# Designing a minibinder against an IS200/IS605 transposase

The target is an IS200/IS605 family transposase from Armatimonas sp., or possibly one domain of it.

Target sequence: MSSCVRHIFLHFVWATRERQPFVTPEIERRLYRMMEAKVRELGCIVVALNGMPDHVHLLVQMSTTITPADLMQKVKGASSGFARNVLKQGELFAWQHGYGVFSVGQDGVGAVVAYIANQKQHHADHDVWDNWEHIPITPETDLSAEGAARSAP

Starting binder: EEKTYTISISLTSEKGNSLSAILVFDKDDDDEEGFDLEIAVDYIKEVFGDVELAEKFEKELKKKIKEAQ

Modelled complex:
């Protein structure tokens, strides 16, 4: 059986401006579906898409017809416009300009899909979501979580 | 276009895991290190199960950010 050695998988990650919780539960489904449609329009395949109110993880099987930078520019640009104008979030909704891209080997796709799919549960289990998104400079939860994990009997 | 810079990182751990990443930063947004680093470190730890790889990534990124400044 032939392998899929011709497939290029990239994991993109980006955040909202100032890590503000702009991707609210009320708009998330429509915003993500718009992003998926844009990725497909650009000739790429959405493998996984999920995130938190302040950041997004997108795993894509890339087309050879578009660069990662062009994909990110078009997806982030179209989604911010959609959020502001169609989802009525206004001018406050914005992405940070930067992003990260990780290559993913074929054998690693399953693990990355699982990680992306489990974002809400993962961050809830580690209390990272509360500290990450709302860090008030009181890391009691981090100390407790680290102590518990390390001292697990 | 010229308002961003990129950092490329390619690492291998003693466990044999390999990581390749490109991080894009706004030239005027030096505070992005904390955000991208925390999300990236979480991803690396959870997906690879490799704390060494995550620590190497953090060190290399911080080094390259300083070099780009």
């Amino acid at each position: 059986m032939s392998s899929c050695v011709r497939h290029i998988f990239l994991h993109f990650v980006w955040a909202t401006r100032e890590r503000q919780p702009f991707v609210t539960p009320e708009i998330e489904r429509r915003l993500y579906r718009m992003m998926e449609a844009k990725v497909r329009e650009l000739g790429c395949i959405v493998v996984a898409l999920n995130g938190m109110p302040d950041h997004v993880h997108l795993l894509v099987q890339m087309s050879t017809t578009i660069t990662p930078a062009d994909l990110m520019q078009k997806v982030k640009g179209a989604s911010s416009g959609f959020a502001r104008n169609v989802l009525k979030q206004g001018e406050l909704f914005a992405w940070q300009h930067g992003y990260g891209v990780f290559s993913v080997g074929q054998d690693g796709v399953g693990a990355v899909v699982a990680y992306i799919a489990n974002q809400k549960q993962h961050h809830a289990d580690h209390d990272v979501w509360d500290n990450w998104e709302h860090i008030p400079i009181t890391p009691e939860t981090d100390l407790s979580a680290e102590g518990a994990a390390r001292s697990a009997p | 276009e010229e308002k961003t810079y990129t950092i490329s990182i390619s690492l291998t751990s003693e466990k044999g895991n390999s990581l390749s990443a490109i991080l894009v930063f706004d030239k005027d947004d030096d505070d992005e290190e904390g955000f991208d680093l925390e999300i990236a470190v979480d991803y690396i730890k959870e997906v690879f199960g490799d704390v060494e790889l995550a620590e190497k990534f953090e060190k290399e990124l911080k080094k390259k950010i300083k070099e780009a400044q």

The binder lays its second strand alongside a target strand, with Ser20, Ile22 and Val24 making backbone hydrogen bonds to target Ser103, Val101 and Tyr99. Its first helix covers the adjoining surface, from target Ala15 and Arg19 across Phe102 to the helical residues Tyr115 and His122.

All structures and binding outcomes here are predicted by computer, and none has been measured. Each variant is built on and compared with the incumbent, the best design so far, and all replacements are in the binder.

## The first helix and the paired strand

Problem. What happens when the first helix receives Phe35→Asp, Ile39→His and Tyr43→Leu?

Solution. The combination is predicted to be severely damaging, and no reliable binding arrangement emerges. Originally, Phe35 touches target Ala15, Ile39 rests against target Val13, Arg19 and His55, and Tyr43 meets target His11, Phe102, Val112 and Tyr115. Making this face smaller and more polar probably removes too much packing.

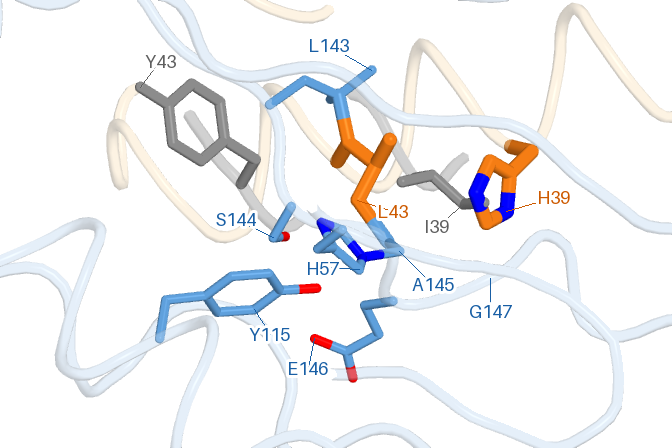
Tyr43→Leu and Ile39→His with target His57, Tyr115 and Leu143 to Gly147; old side chains are gray, new ones orange and target residues blue. Dashes in these pictures mark polar contacts in a single prediction; only those that persist from model to model count as bonds in the text.

Problem. How does the same helix respond to Ala40→Leu and Val47→Tyr?

Solution. The modelled interface deteriorates sharply. Leu40 keeps target Phe102 and adds Val13, while Tyr47 trades target Tyr115 for Gly108, Ala111 and Val112. The extra bulk may keep the helix from settling, though the contacts alone do not explain the loss.

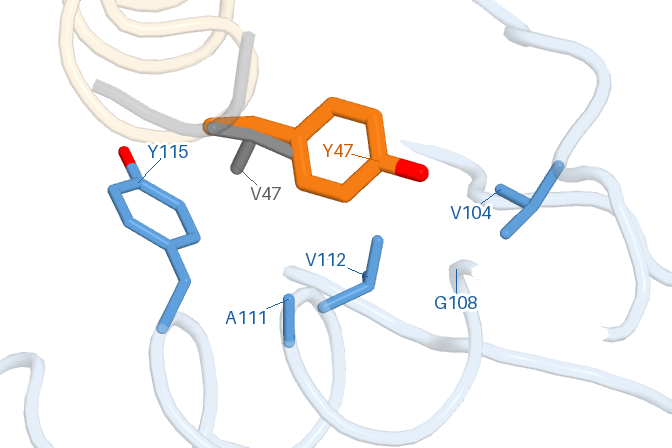
Val47→Tyr with target Ala111, Val112 and Tyr115.

Problem. What follows from Val24→Pro in the strand and Glu38→Asp in the helix?

Solution. This is a much poorer predicted binder. Proline, which has no backbone NH, still touches target Tyr99 but loses the hydrogen bond to it, and binder Asp26 loses its bond to target His97. A new salt bridge from Asp38 to target Arg19 apparently cannot make up for the frayed strand pairing.

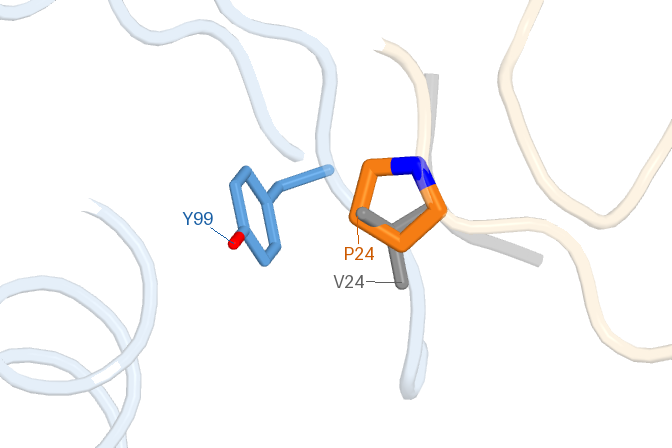
Val24→Pro beside target Tyr99.

Problem. What do Leu23→Gln in the strand and Tyr43→Val in the helix do?

Solution. They are predicted to destabilize the complex greatly. Gln23, like leucine, only grazes the target strand. Val43 no longer reaches target Val112, and binder Phe57 loses target Phe102. A short valine probably underfills the space that held a ring, although the glutamine may contribute.

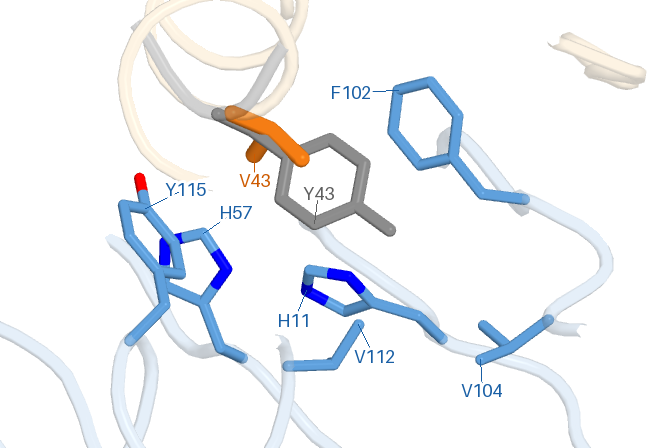
Tyr43→Val among target His11, Phe102, Val112 and Tyr115.

Problem. What if Tyr43→Val comes with Glu32→Leu and Phe35→Tyr, all in the helix?

Solution. The predicted effect is strongly negative. The binder shifts, with Leu32 brushing target Gln96 and Tyr35 adding target Arg19 to its Ala15 contact. Val43 again misses target Val112, and binder Phe57 again leaves target Phe102, which strengthens the suspicion against valine.

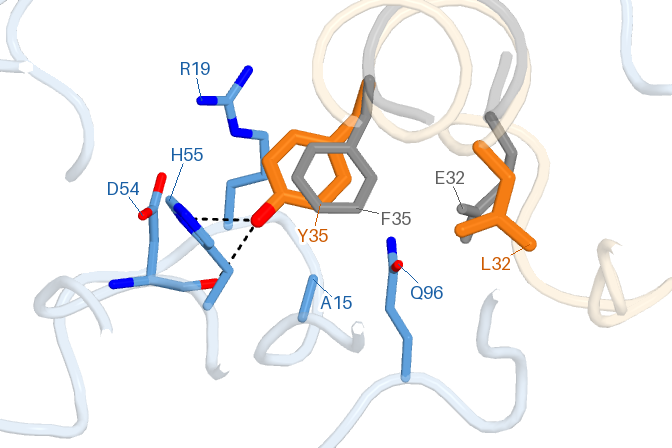
Phe35→Tyr and Glu32→Leu near target Ala15, Arg19 and Gln96, with the old binder laid onto the new pose.

## The surface between target Arg19 and Phe102

Problem. How does the design fare with Leu23→Phe in the strand and Asp36→Leu in the helix?

Solution. The modelled interface improves, and this variant becomes the incumbent. Phe23 lies against target Gly100 and Phe102, where leucine made little contact. Asp36 had no stable partner, whereas Leu36 meets target Val13, Trp14 and Tyr99. Both plausibly bury more hydrophobic surface, and neither can take sole credit. Binder Asp31 also gains a salt bridge to target Arg19, and Glu32 a hydrogen bond to the target His97 backbone.

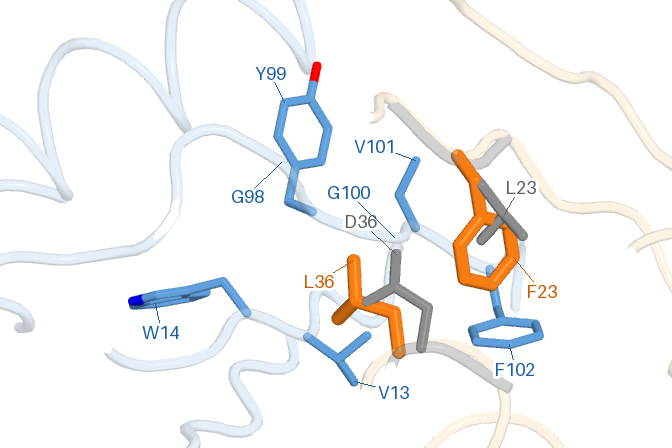
Asp36→Leu and Leu23→Phe with target Val13, Trp14, Tyr99, Gly100 and Phe102.

Problem. What comes of Glu14→Ser in a loop, Ala21→Gly in the strand and Phe35→Ala in the helix?

Solution. They are predicted to be tolerated, without displacing the incumbent. Position 14 stays out of contact, and Gly21 loosens its hold on target Phe102. Phe35 had touched target Ala15, Arg19, Asp54 and His55, while alanine keeps only Arg19. The Asp31 salt bridge goes too, so both it and the ring seem dispensable.

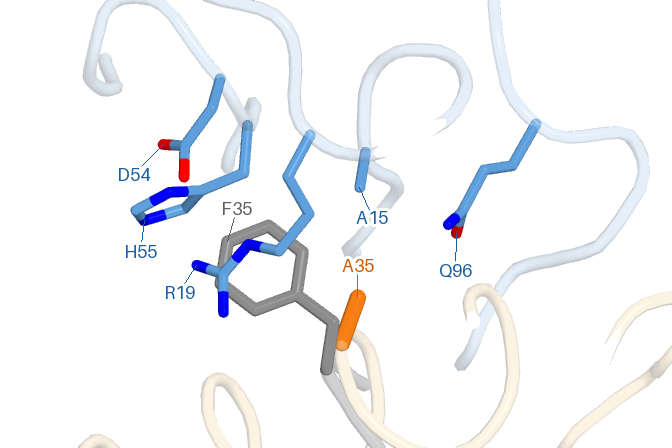
Phe35→Ala with target Ala15, Arg19, Asp54 and His55.

Problem. What about Ile22→Thr in the strand with Phe35→Ser in the helix?

Solution. The predicted effect is about neutral. Thr22 keeps its bond to target Val101, which runs through the backbone. Ser35 touches target Arg19 and hydrogen-bonds to Gln96, perhaps offsetting the lost ring and a lost bond between binder Ser20 and target Ser103.

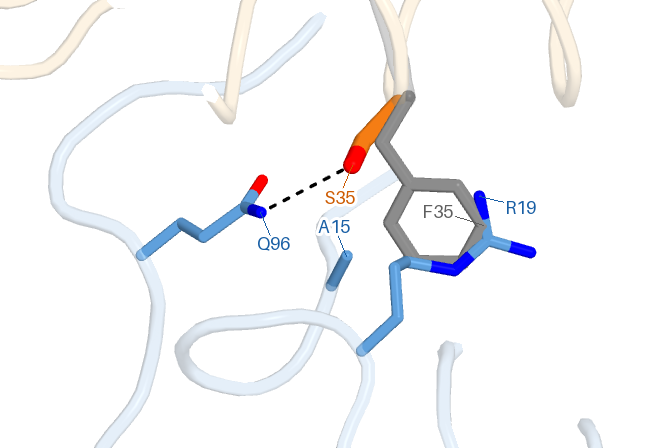
Phe35→Ser near target Ala15, Arg19 and Gln96, with the old binder laid onto the new pose.

Problem. What is the effect of Ser20→Lys in the strand and Glu32→Arg in the helix?

Solution. The modelled interface holds roughly level. Lys20 preserves the backbone bonds to target Ser103. Arg32 still touches target Gln96 but gives up glutamate's bonds to the backbone of target His97 and Gly98, suggesting that these are optional.

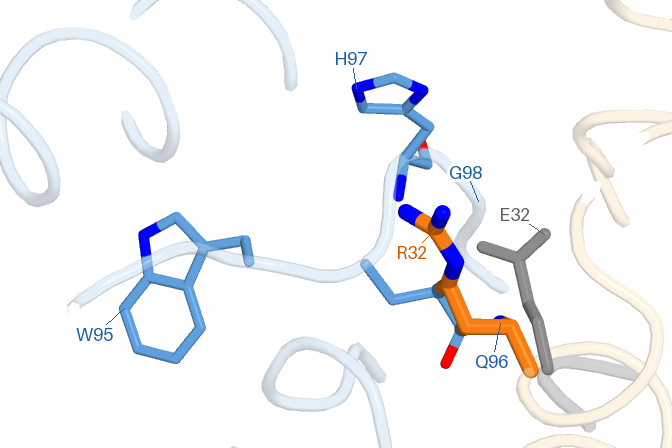
Glu32→Arg beside target Gln96, His97 and Gly98.

Problem. How does the helix take Phe35→Leu, Ala40→Glu and Asp42→Asn?

Solution. This variant is predicted to bind far more poorly. Leu35 keeps only target Arg19, as alanine did without harm. Glu40 puts a charge against hydrophobic target Phe102, and Asn42 retains the bond to target Tyr115 but loses His122. These last two replacements are the likelier causes.

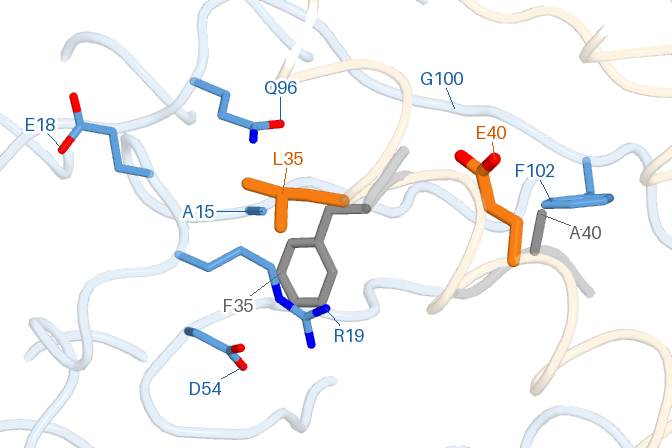
Phe35→Leu and Ala40→Glu with target Ala15, Arg19 and Phe102.

Problem. What results from Glu2→Thr near the N-terminus, with Leu36→Tyr and Glu38→Asp in the helix?

Solution. The set is predicted to be tolerated, with no clear gain. Thr2, like glutamate, has no steady partner. Tyr36 keeps leucine's packing and adds bonds to the backbone of target Ala15 and Gly98, while the shorter Asp38 loses the incumbent's salt bridge to target Arg19. Gains and losses may cancel.

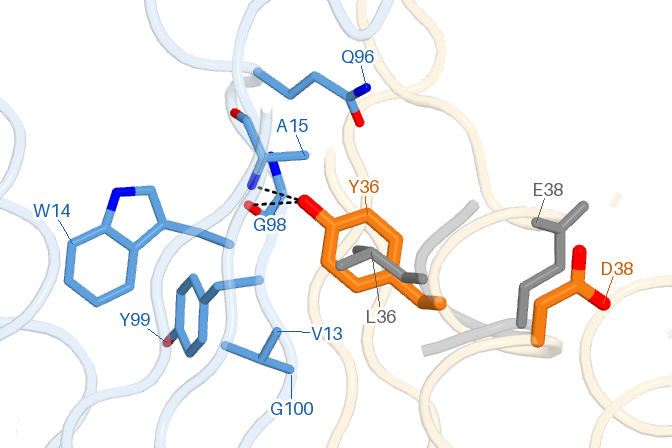
Leu36→Tyr and Glu38→Asp, with target Val13, Trp14, Ala15, Gly98 and Tyr99.

## Along the target's strand and helices

Problem. What happens with Ala21→Lys in the strand and Glu46→Asp in the helix?

Solution. The predicted damage is large, and the binder finds no dependable pose. Ala21 sat against target Phe102, where a long, charged chain may not fit. Aspartate could also fall short of target Tyr115 and His122, which Glu46 touched.

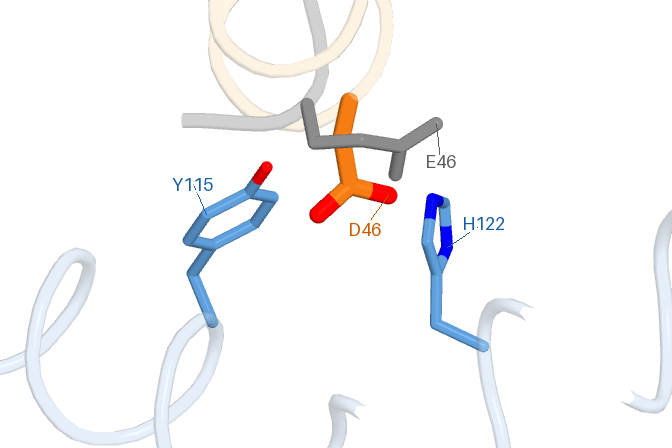
Glu46→Asp with target Tyr115 and His122.

Problem. And with Glu2→Val at the terminus, Ala21→Arg in the strand and Glu32→Lys in the helix?

Solution. These are predicted to destabilize the complex severely, leaving no convincing pose. Glu2 had no steady contact, and position 32, beside target Gln96, has already accepted a positive charge. Suspicion therefore falls on Arg21 crowding target Phe102.

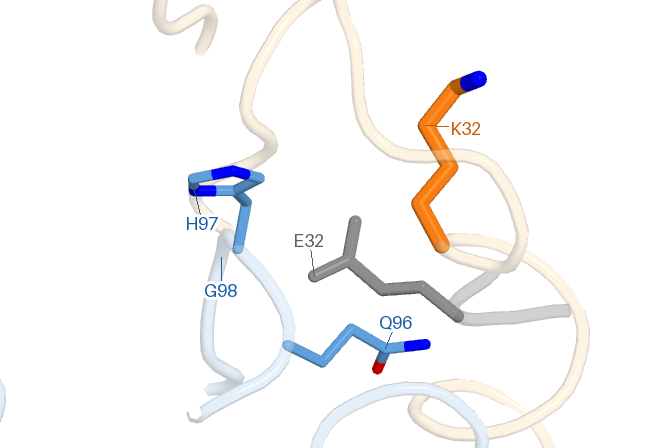
Glu32→Lys with target Gln96, His97 and Gly98.

Problem. What do the helix replacements Phe35→Leu and Tyr43→Phe bring?

Solution. Predicted binding hardly changes. Leu35 keeps target Ala15 and Arg19, and Phe43 preserves tyrosine's packing against target His11, Phe102, Val112 and Tyr115. The ring at position 43 thus appears to matter more than the hydroxyl.

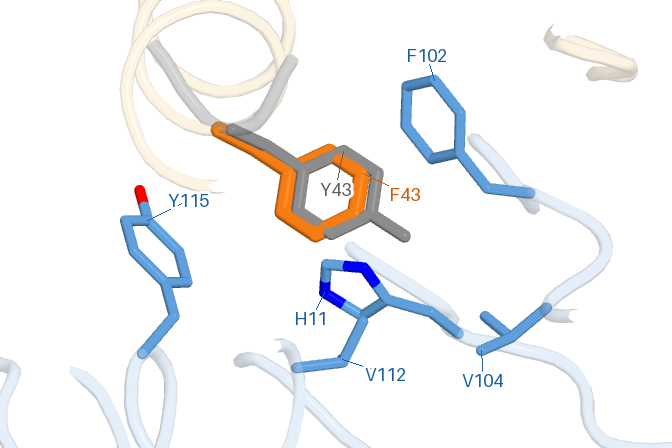
Tyr43→Phe among target His11, Phe102, Val112 and Tyr115.

Problem. How does Phe23→Ser in the strand fare alongside Asp42→Pro and Val47→Ile in the helix?

Solution. The modelled interface deteriorates. Ser23 loses the ring's packing on target Gly100 and Phe102. Pro42 forfeits the bonds to target Tyr115 and His122 and may distort the helix. Ile47 adds target Ala111 and Val112, seemingly too little to compensate.

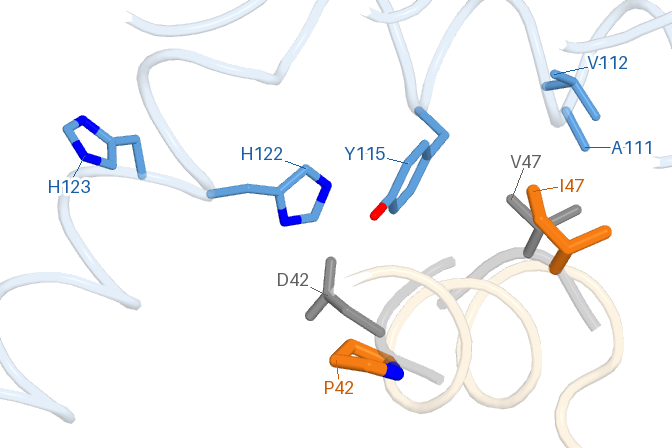
Val47→Ile and Asp42→Pro with target Ala111, Val112, Tyr115 and His122.

Problem. What follows from Glu2→Val at the terminus with Phe35→Ser and Ala40→Ser in the helix?

Solution. The combination is predicted to be advantageous and becomes the incumbent. Val2 finds target His97, a contact glutamate lacked. Ser35 again trades ring packing for a bond to target Gln96, and the small Ser40 stays against target Phe102. Ser35 earlier appeared in a neutral variant, so its partners may matter, but none is tested alone.

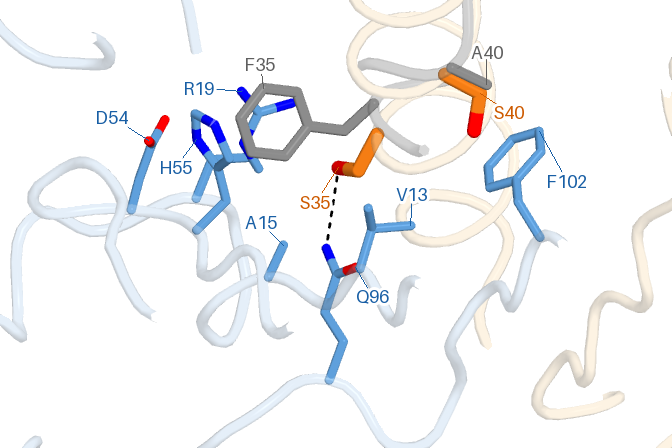
Phe35→Ser and Ala40→Ser with target Arg19, Gln96 and Phe102.

Problem. What about Ser20→Thr in the strand with Ser35→Asp and Tyr43→Asn in the helix?

Solution. The predicted effect is heavily negative, with no trustworthy pose. Position 20, paired with target Ser103, has already accepted lysine. The small, polar Asn43 probably cannot replace the ring against target Phe102 and Val112, though Asp35, replacing the serine bonded to target Gln96, may share the blame.

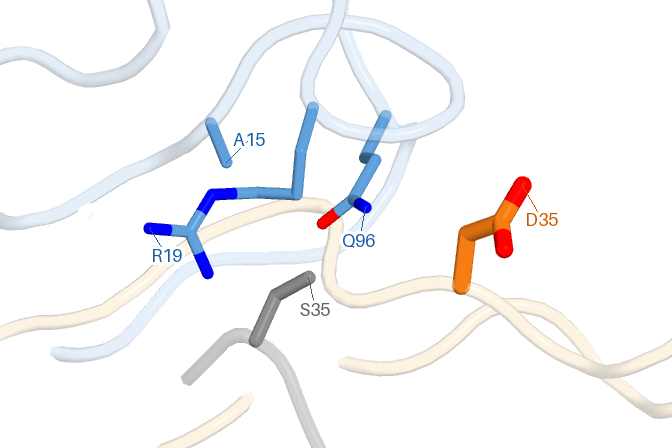
Ser35→Asp near target Ala15, Arg19 and Gln96, with the variant laid onto the earlier design's pose.

## The whole interface

The best design carries Glu2→Val, Leu23→Phe, Phe35→Ser, Asp36→Leu and Ala40→Ser. It is a far better predicted binder than the start, with a confidently modelled interface.

Final binder: EVKTYTISISLTSEKGNSLSAIFVFDKDDDDEEGSLLEISVDYIKEVFGDVELAEKFEKELKKKIKEAQ

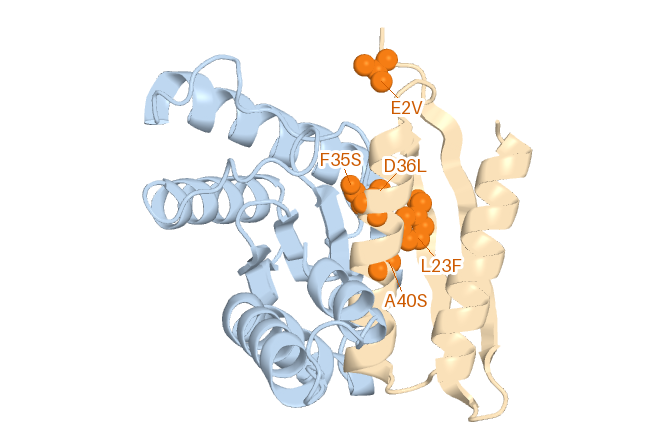
The final complex, with the target pale blue, the binder pale orange and side chains that differ from the start as orange spheres.

The predictions favor unbroken backbone pairing between binder positions 20, 22 and 24 and the target strand. Around target Phe102, they favor aromatic rings at binder positions 23 and 43 and small side chains at 21 and 40. Position 36 suits leucine or tyrosine against target Val13 and Tyr99, beside the retained Ile39. Asp42, Glu46 and Val47 are best kept facing target Tyr115 and His122. Position 35 is permissive, and the best design pairs serine there with valine at position 2.

Since replacements came in groups, the warnings are inferences. The predictions argue against proline at 24 or 42, long or charged side chains at 21 and 40, and losing the ring at 43.